# Single and paired edits to a 65-residue minibinder against bacterial peptide deformylase

## The target and the starting design

The target is peptide deformylase from Bacteria, the enzyme that removes the formyl group from the first methionine of newly made proteins.

Target sequence: MTTYKSSQDWIAGIASQGVVTIGDPRLKAPTAAVDVIGEVEALLDEMVARLRALNGAGLAAPQIGASVKAVVVEVRKTDVFPDRPEHPLTQMVNPVILRHSEELVTDWEGCFSVPGLMGLVPRHQHIQVSYLDESGNTVTNDFHGYAARVVQHEVDHLAGVEFLNRMPSMDSITTVANYLTHHRP

Starting binder sequence: GKSEKEARQQAGIVLQRVAAEEPGMDAEEKIDLLESTFEMIMESEDDPSVDELVARVKARMEAEA

Structure prediction before any mutation:
Amino acid sequence: MTTYKSSQDWIAGIASQGVVTIGDPRLKAPTAAVDVIGEVEALLDEMVARLRALNGAGLAAPQIGASVKAVVVEVRKTDVFPDRPEHPLTQMVNPVILRHSEELVTDWEGCFSVPGLMGLVPRHQHIQVSYLDESGNTVTNDFHGYAARVVQHEVDHLAGVEFLNRMPSMDSITTVANYLTHHRP
Amino acid sequence: GKSEKEARQQAGIVLQRVAAEEPGMDAEEKIDLLESTFEMIMESEDDPSVDELVARVKARMEAEA
Repeated sequence: MTTYKSSQDWIAGIASQGVVTIGDPRLKAPTAAVDVIGEVEALLDEMVARLRALNGAGLAAPQIGASVKAVVVEVRKTDVFPDRPEHPLTQMVNPVILRHSEELVTDWEGCFSVPGLMGLVPRHQHIQVSYLDESGNTVTNDFHGYAARVVQHEVDHLAGVEFLNRMPSMDSITTVANYLTHHRP
Repeated sequence: GKSEKEARQQAGIVLQRVAAEEPGMDAEEKIDLLESTFEMIMESEDDPSVDELVARVKARMEAEA
């Protein structure tokens, strides 16, 4: 039996991984661009380890108390989310969204920094992003669909923006328990 | 001077800082800034800091407005 089968497992994971949650001023603190990639190597390794322990799709440095422009994305299928389209580990330093589609897709989002809650958020279906990878190479890459949603969610954290700020209204706000029972496809 | 890799890293940082202050930049402007900053760094003999590069890019943008 896997360990993350309920909303209670998610909340326990948040606490055990030291995730910074809404109301803590560190989520709104200015983030610094990284001048030297080697200075964030250990941070990136820690972010990946915590992301995997949380069974999450993405994590931003402010969510573990580091005020720098770094995010990690890795979409894996889990028992809770068996239908997620997979996306390989992608580590992004100093990301900038260069362009985005006009097309928006509205779908459910949850966040480790907003424990126990989910809501419907419109995101651009396609984005193009410039960033440094973990080896210090400048990369321009395109993301579509769910991966694009995750990247936009994580890049928002670098500006102190949470998914709650992107919801058009609070009408869709729900507990993770009610999401799993009533809204998960 | 700087290697191609270092110049591209610095151009990305300059883009990050300028785009944060100019939220109205469109995709063509961001891409043009990234490439022109890279070329500026590769052609520089004075090894400017990121702060100096940001200032030069901002001055160029103001002159072109």

The starting design places two of its helices against the target. Near the beginning of helix 1, the side chain of binder K5 hydrogen-bonds to the backbone of target S135 and rests on G136. One turn on, binder R8 uses its own backbone to hydrogen-bond to target T138, while binder Q9 lies on L132 and its side chain hydrogen-bonds to the backbone of G136. Further along the helix, binder I13 meets D35 in a target loop and L15 covers V96. Binder Q16 sits over K69 and V96, and its side chain hydrogen-bonds to the backbone of P95.

Helix 2 adds two contacts. Binder A27 lies against target R99, and binder K30 rests on L98 while its side chain hydrogen-bonds to the backbone of I97. The surface being covered is therefore mostly two stretches of target strand, residues 93 to 99 and 130 to 138, bordered by loops that include A33 to D35 and K69.

Every structure described here, and every gain, loss or absence of change, is a computed estimate and not a laboratory measurement. Each variant is compared with the parent, meaning the best design up to that point. An edit is carried forward only if the variant replaces the parent.

## I13F/A27W

This variant changes two binder positions, one on each helix. In the parent, I13 on helix 1 rests on target D35, and A27 on helix 2 lies against target R99. Both edits replace an aliphatic side chain with a larger aromatic one.

The double edit is predicted to diminish binding by a wide margin, and the parent stays as it was. The model finds no reliable placement for the variant, so there are no new contacts to read. Added bulk at one or both positions may be too much for the space available, but the pair cannot show which edit matters.

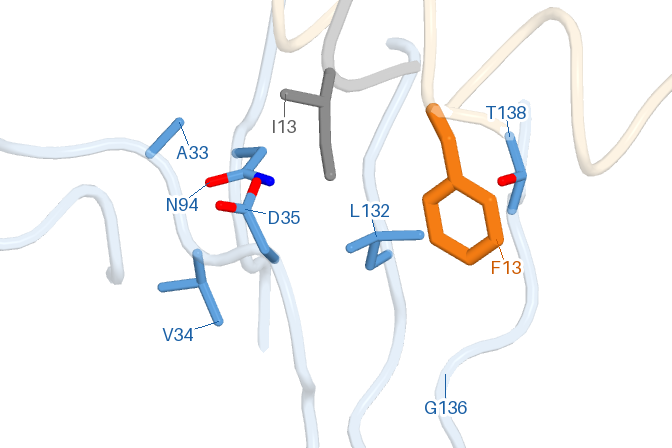
Close-up of I13F, with the old side chain in gray, the new one in orange and target residues A33, V34, D35, N94, L132, G136 and T138 in blue. These views use one predicted model apiece and draw its polar contacts as dashes; the text follows the consensus of the predictions, so the two can differ.

## G12L

Binder G12 lies on helix 1, just before I13. Having no side chain, it makes no lasting contact with the target. The edit gives this position a leucine.

Computed binding goes up strongly, and G12L becomes part of the parent. The new L12 reaches target N94, V96, S130, Y131 and L132, touching both strand stretches at once. Neighboring I13 loses its contact with D35 in exchange. The likely reason for the gain is that a nonpolar side chain now covers a largely nonpolar patch that glycine left open.

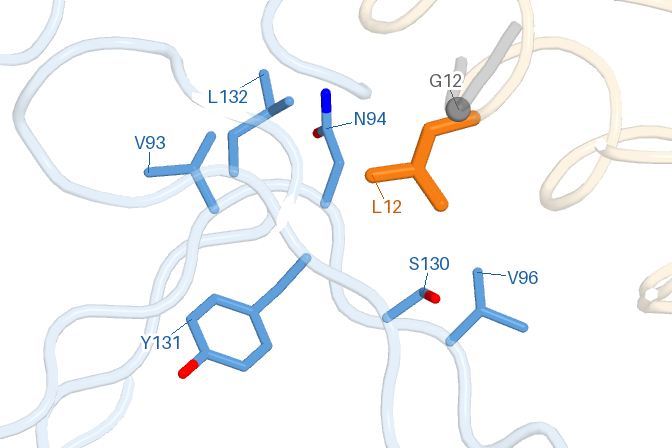
Close-up of G12L, with target residues V93, N94, V96, S130, Y131 and L132.

## Q9R

Binder Q9, one turn before L12, lies on target L132, and its side chain hydrogen-bonds to the backbone of G136. Arginine is longer and carries a positive charge.

The predicted effect is negative, and the parent is kept. R9 still lies on L132, but its side chain now hydrogen-bonds to the backbone of D35 instead of G136, while its own backbone bonds to T138. The neighbors shift too: binder K5 trades its bond to the S135 backbone for one to N137, and L12 loses N94. The variant is not short of hydrogen bonds, so the loss may come from giving up the arrangement around G136 and L12.

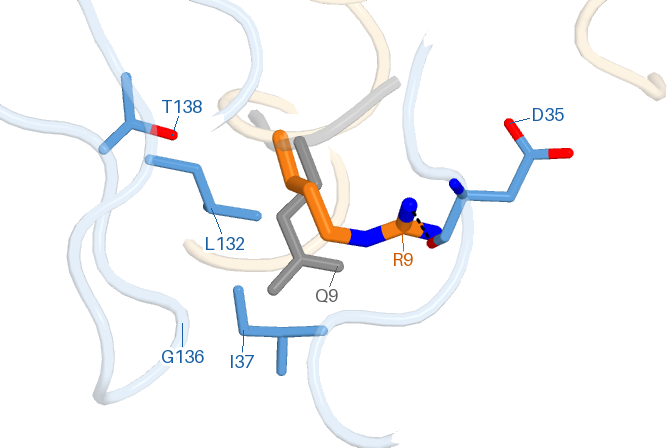
Close-up of Q9R, with target residues D35, I37, L132, G136 and T138.

## I13E

In the current parent, binder I13 rests on target A33, in the same loop as D35. The edit replaces this nonpolar side chain with a negatively charged one.

The variant is expected to be a much weaker binder, and I13 is retained. No dependable pose emerges for E13. A plausible cause is polarity and charge: glutamate would give up the nonpolar contact with A33 and put a negative charge near D35, which is also negative.

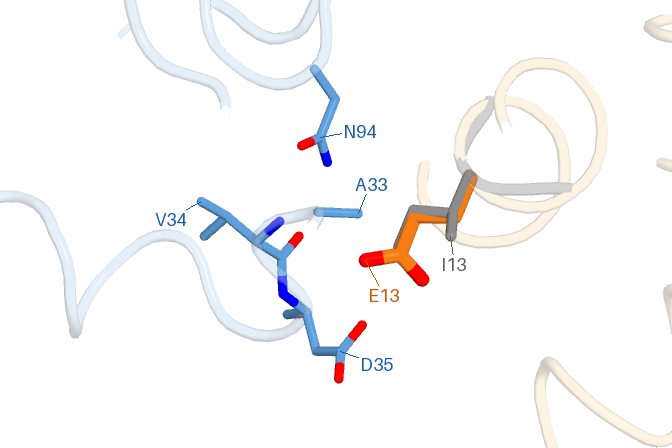
Close-up of I13E, laid onto the parent's pose, with target residues A33, V34, D35 and N94.

## K5M/L34A

Here one edit falls on each helix. Binder K5 hydrogen-bonds through its side chain to the backbone of target S135 and rests on G136 and N137. Binder L34, on helix 2, only grazes S130. Methionine keeps much of lysine's length but not its charge, and alanine shortens L34.

Predicted affinity is far lower, so neither edit is carried forward. The model cannot place this variant with any certainty. Losing the polar end of K5 would remove its bond to the target, which may contribute, but the pair leaves the role of L34A open.

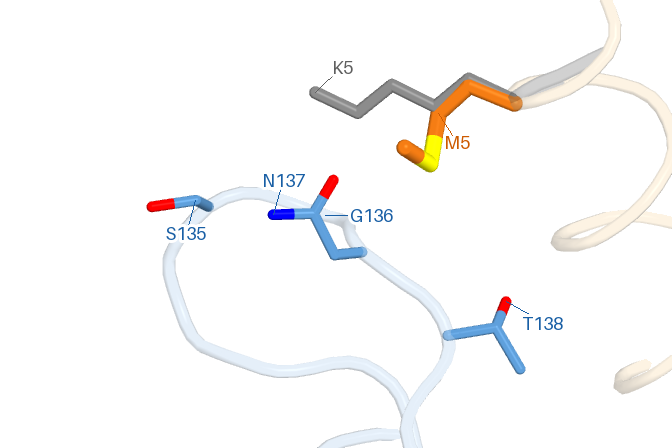
Close-up of K5M, laid onto the parent's pose, with target residues S135, G136, N137 and T138.

## I13D/K30R

Binder I13 again rests on target A33. Binder K30, on helix 2, lies on L98, and its side chain hydrogen-bonds to the backbone of I97. The first edit introduces a short acidic side chain; the second keeps the positive charge of K30 but makes the side chain bulkier.

Computed binding drops sharply, and the parent is unchanged. Again there is no trustworthy pose to inspect. The acid at position 13 is a reasonable suspect, since I13E alone is also predicted to cause a large loss. Whether K30R does harm of its own cannot be told from this variant.

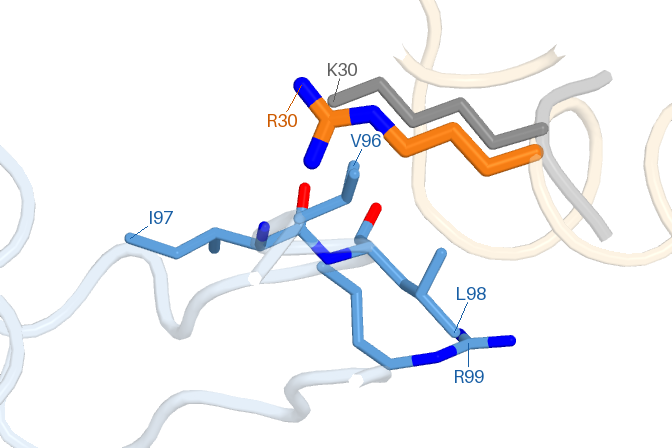
Close-up of K30R, laid onto the parent's pose, with target residues V96, I97, L98 and R99.

## A27Q

Binder A27, near the start of helix 2, lies against target R99. Glutamine is longer and polar, but uncharged.

This single edit is predicted to diminish binding greatly, and alanine stays. The variant has no well-defined position on the target. Size is the simplest explanation, because the small alanine may be what lets this end of helix 2 come close to R99.

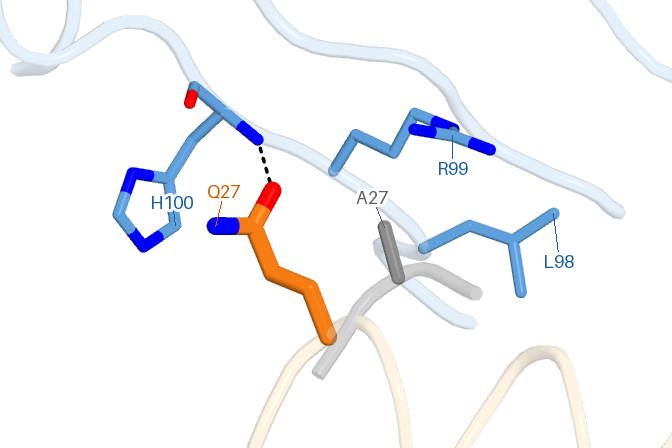
Close-up of A27Q, with target residues L98, R99 and H100.

## A19S/L33V

Binder A19 lies toward the end of helix 1 and L33 lies on helix 2. Neither has a lasting contact with the target in the parent. Serine adds a small polar group at 19, and valine trims the nonpolar side chain at 33.

The pair is predicted to boost binding, and both edits enter the parent. S19 now comes just within reach of target V96, while V33 still touches nothing on the target. So slight a contact does not account for the gain, and the credit cannot be divided between the two edits.

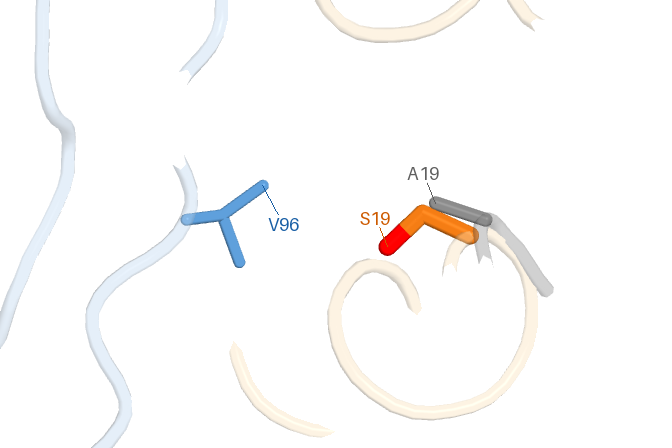
Close-up of A19S, with target residue V96.

## D26H

Binder D26 sits in the loop just ahead of helix 2 and makes no steady contact with the target. Histidine replaces its negative charge with an aromatic ring.

Predicted affinity is essentially unchanged, and the parent keeps D26. H26 does not contact the target either, which fits the neutral result: a change of charge and shape here has little nearby to act on.

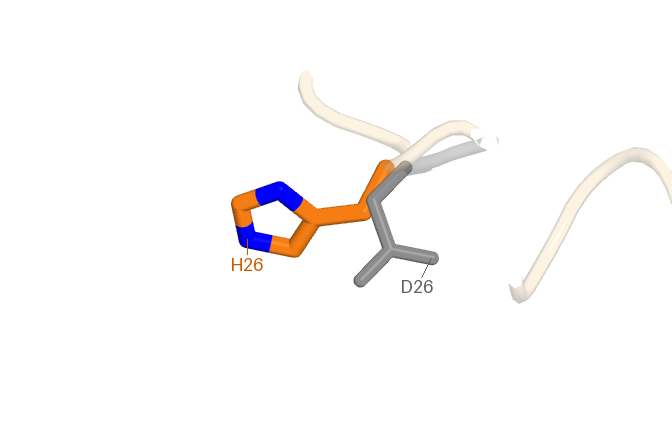
Close-up of D26H, where no target residue is near enough to be drawn.

## L15Q/L34E

Binder L15 on helix 1 covers target V96. Binder L34 on helix 2 makes only slight contact with L98 and S130. Both leucines become polar, and the one at 34 also becomes negatively charged.

The predicted effect is strongly negative, and both leucines remain. No credible pose is found. Placing a polar glutamine opposite V96 is a likely problem, though L34E may also contribute, and this variant does not separate them.

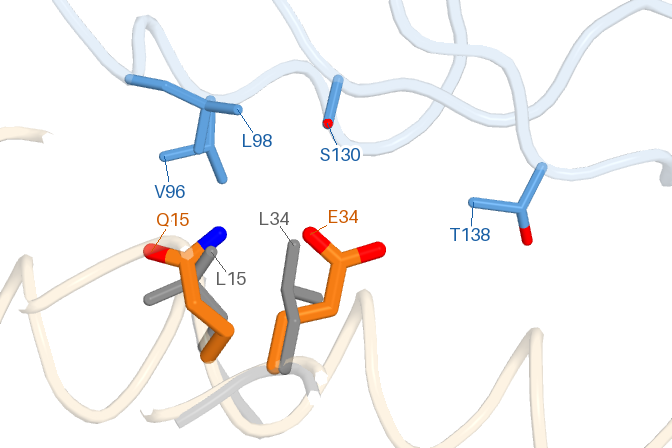
Close-up of L15Q and L34E, laid onto the parent's pose, with target residues V96, L98, S130 and T138.

## K5H

Binder K5 is edited alone this time. Its side chain hydrogen-bonds to the backbone of target S135 and rests on G136 and N137. Histidine is shorter, aromatic and less reliably charged.

The variant is expected to be a weaker binder, and lysine is kept. H5 touches only N137; the bond to S135 and the contact with G136 are both gone. The shorter side chain probably cannot cover the same ground as lysine.

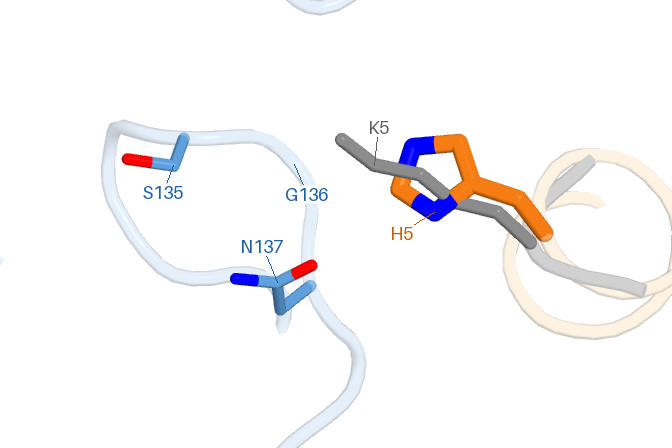
Close-up of K5H, with target residues S135, G136 and N137.

## A27E

Binder A27 still lies against target R99. Glutamate is about the size of glutamine but negatively charged, which might seem a good match for a positively charged arginine.

Computed binding nevertheless goes down, and A27 stays. E27 does contact both R99 and L98, so the loss is not one of missing contact. As with A27Q, extra size at this position is the likelier difficulty, and opposite charge does not make up for it. The contacts do not explain why the loss is smaller here than with glutamine.

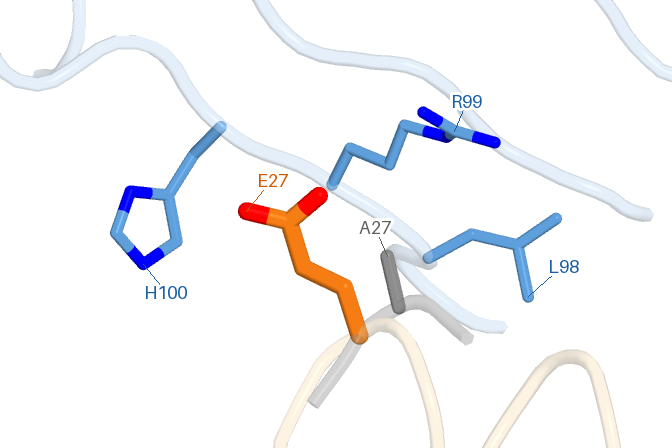
Close-up of A27E, with target residues L98, R99 and H100.

## L15I

Binder L15, which covers target V96, is now edited alone. Isoleucine has the same number of atoms and is similarly nonpolar; only its branching differs.

Even so, predicted affinity falls steeply, and leucine is retained. The model gives no firm placement for I15. Size and polarity hardly change, so they cannot explain the result. The position may be sensitive to side-chain shape, but the contacts do not establish that.

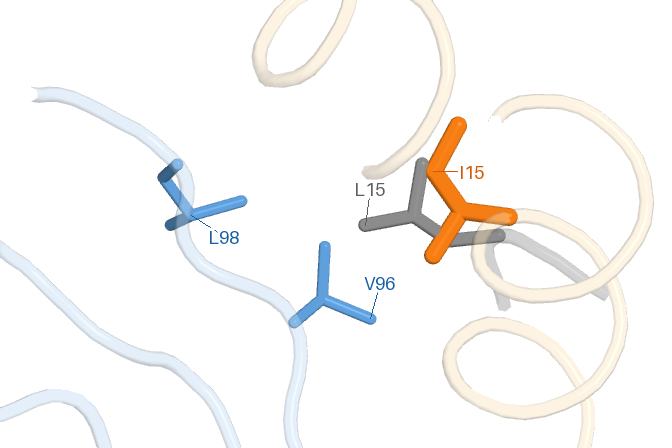
Close-up of L15I, with target residues V96 and L98.

## R8N/Q16N

Both edits fall on helix 1. In the current parent, binder R8 just reaches target T138. Binder Q16 rests on K69 and V96, and its side chain hydrogen-bonds to the backbone of P95. Asparagine is shorter than either residue, and at position 8 it also removes a positive charge.

Binding is predicted to be much weaker, and the parent does not change. With no pose to rely on, the contacts made by the two asparagines are unknown. Shortening Q16 could cost the bond to P95, but R8N is changed at the same time, so neither can be blamed alone.

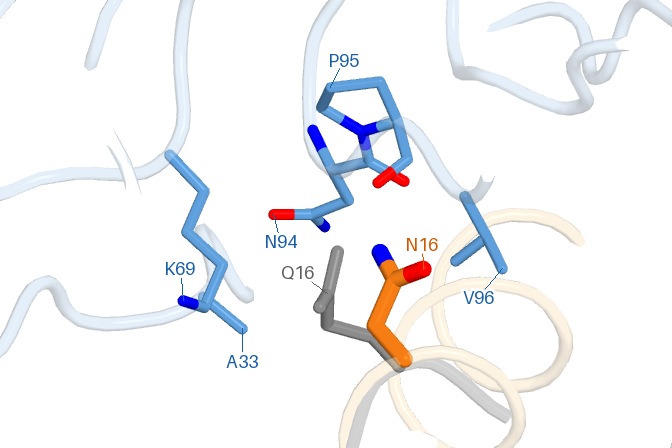
Close-up of Q16N, laid onto the parent's pose, with target residues A33, K69, N94, P95 and V96.

## Q9D

Binder Q9 lies on target L132, with its side chain hydrogen-bonded to the backbone of G136. Aspartate is shorter and negatively charged.

This edit is predicted to reduce binding severely, and Q9 is kept. The binder is modelled in a different pose, in which D9 hydrogen-bonds to target N178 and no longer has its contacts with L132 and G136. Glutamine's length and lack of charge may be what suits the original site.

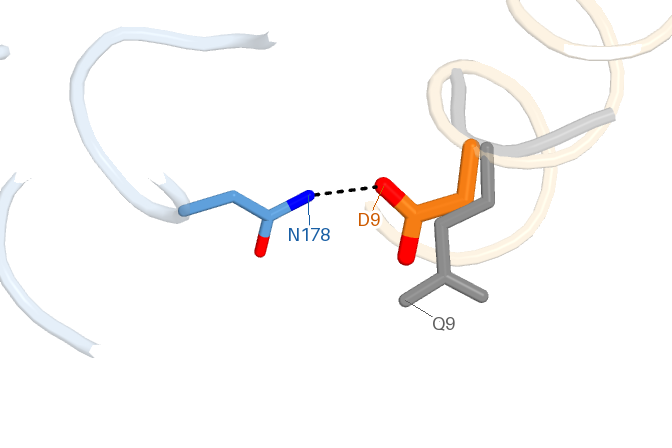
Close-up of Q9D, with the old binder laid onto the new pose, and target residue N178.

## Q16A

Binder Q16 is now edited alone. It rests on target K69 and V96, and its side chain hydrogen-bonds to the backbone of P95. Alanine removes the polar group and most of the length.

The variant is predicted to bind better, and Q16A joins the parent. A16 makes only light contact with K69, N94 and V96, and the bond to P95 is lost. One possible reading is that a small nonpolar side chain suits the space beside V96 better than a longer polar one, so that the hydrogen bond was worth less than it appeared.

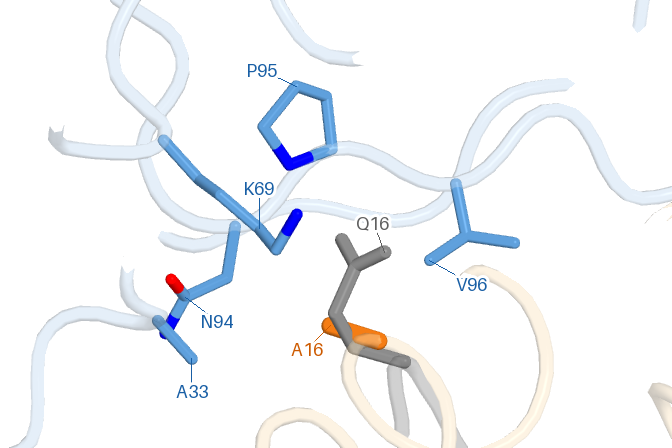
Close-up of Q16A, with target residues A33, K69, N94, P95 and V96.

## The final design

The best design overall is this last parent, which carries G12L, A19S, L33V and Q16A.

Final binder sequence: GKSEKEARQQALIVLARVSAEEPGMDAEEKIDVLESTFEMIMESEDDPSVDELVARVKARMEAEA

It is predicted to bind far more strongly than the starting design, and its modelled interface is well defined. L12 covers target N94, S130, Y131 and L132. Around it, Q9 keeps L132 and the G136 backbone, K5 rests on G136, I13 meets D35, and L15 covers V96. Binder R17 lies against A33. On helix 2, A27 stays against R99, and K30 keeps L98 and its bond to the I97 backbone.

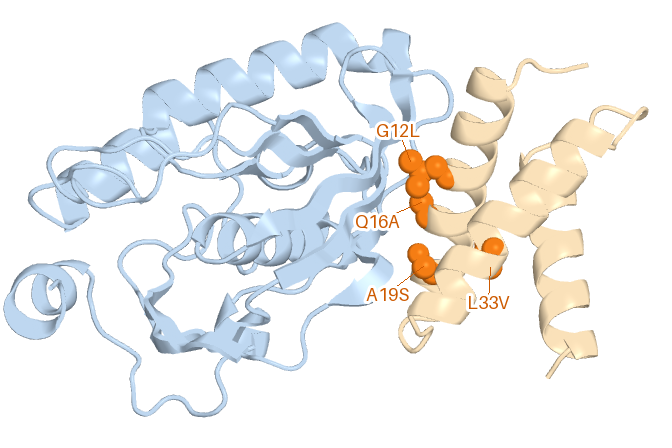
The whole final complex, with the target in pale blue, the binder in pale orange and the side chains that differ from the start as orange spheres.

## What this target wants from a binder

The predictions favor a nonpolar center on helix 1. Position 12 needs a side chain large enough to span the two strand stretches, and leucine does this where glycine cannot. Position 15 favors leucine specifically, since even isoleucine is predicted to lose heavily. Position 13 favors isoleucine: glutamate alone is strongly disfavored near A33 and D35, and aspartate and phenylalanine fared badly in pairs.

The edge near G136 calls for polar side chains of the right length. At position 9, uncharged glutamine is favored over both arginine and aspartate. At position 5, lysine is favored over histidine, and probably over methionine, which was tried only in a pair.

Where helix 2 meets R99, position 27 should stay small. Glutamine and glutamate are both predicted to weaken binding, the second despite its opposite charge. At position 16, alanine is favored over glutamine, a reminder that a visible hydrogen bond is not always worth keeping. K30 makes useful-looking contacts, but its one replacement came with an acid at position 13, so its importance remains open, as do those of R8 and L34.

Away from the contacts, position 26 appears tolerant, while A19S/L33V helps as a pair for reasons the interface does not reveal. Overall, the predictions favor filling nonpolar gaps on helix 1 and advise against acids at positions 9 and 13 and bulk at position 27.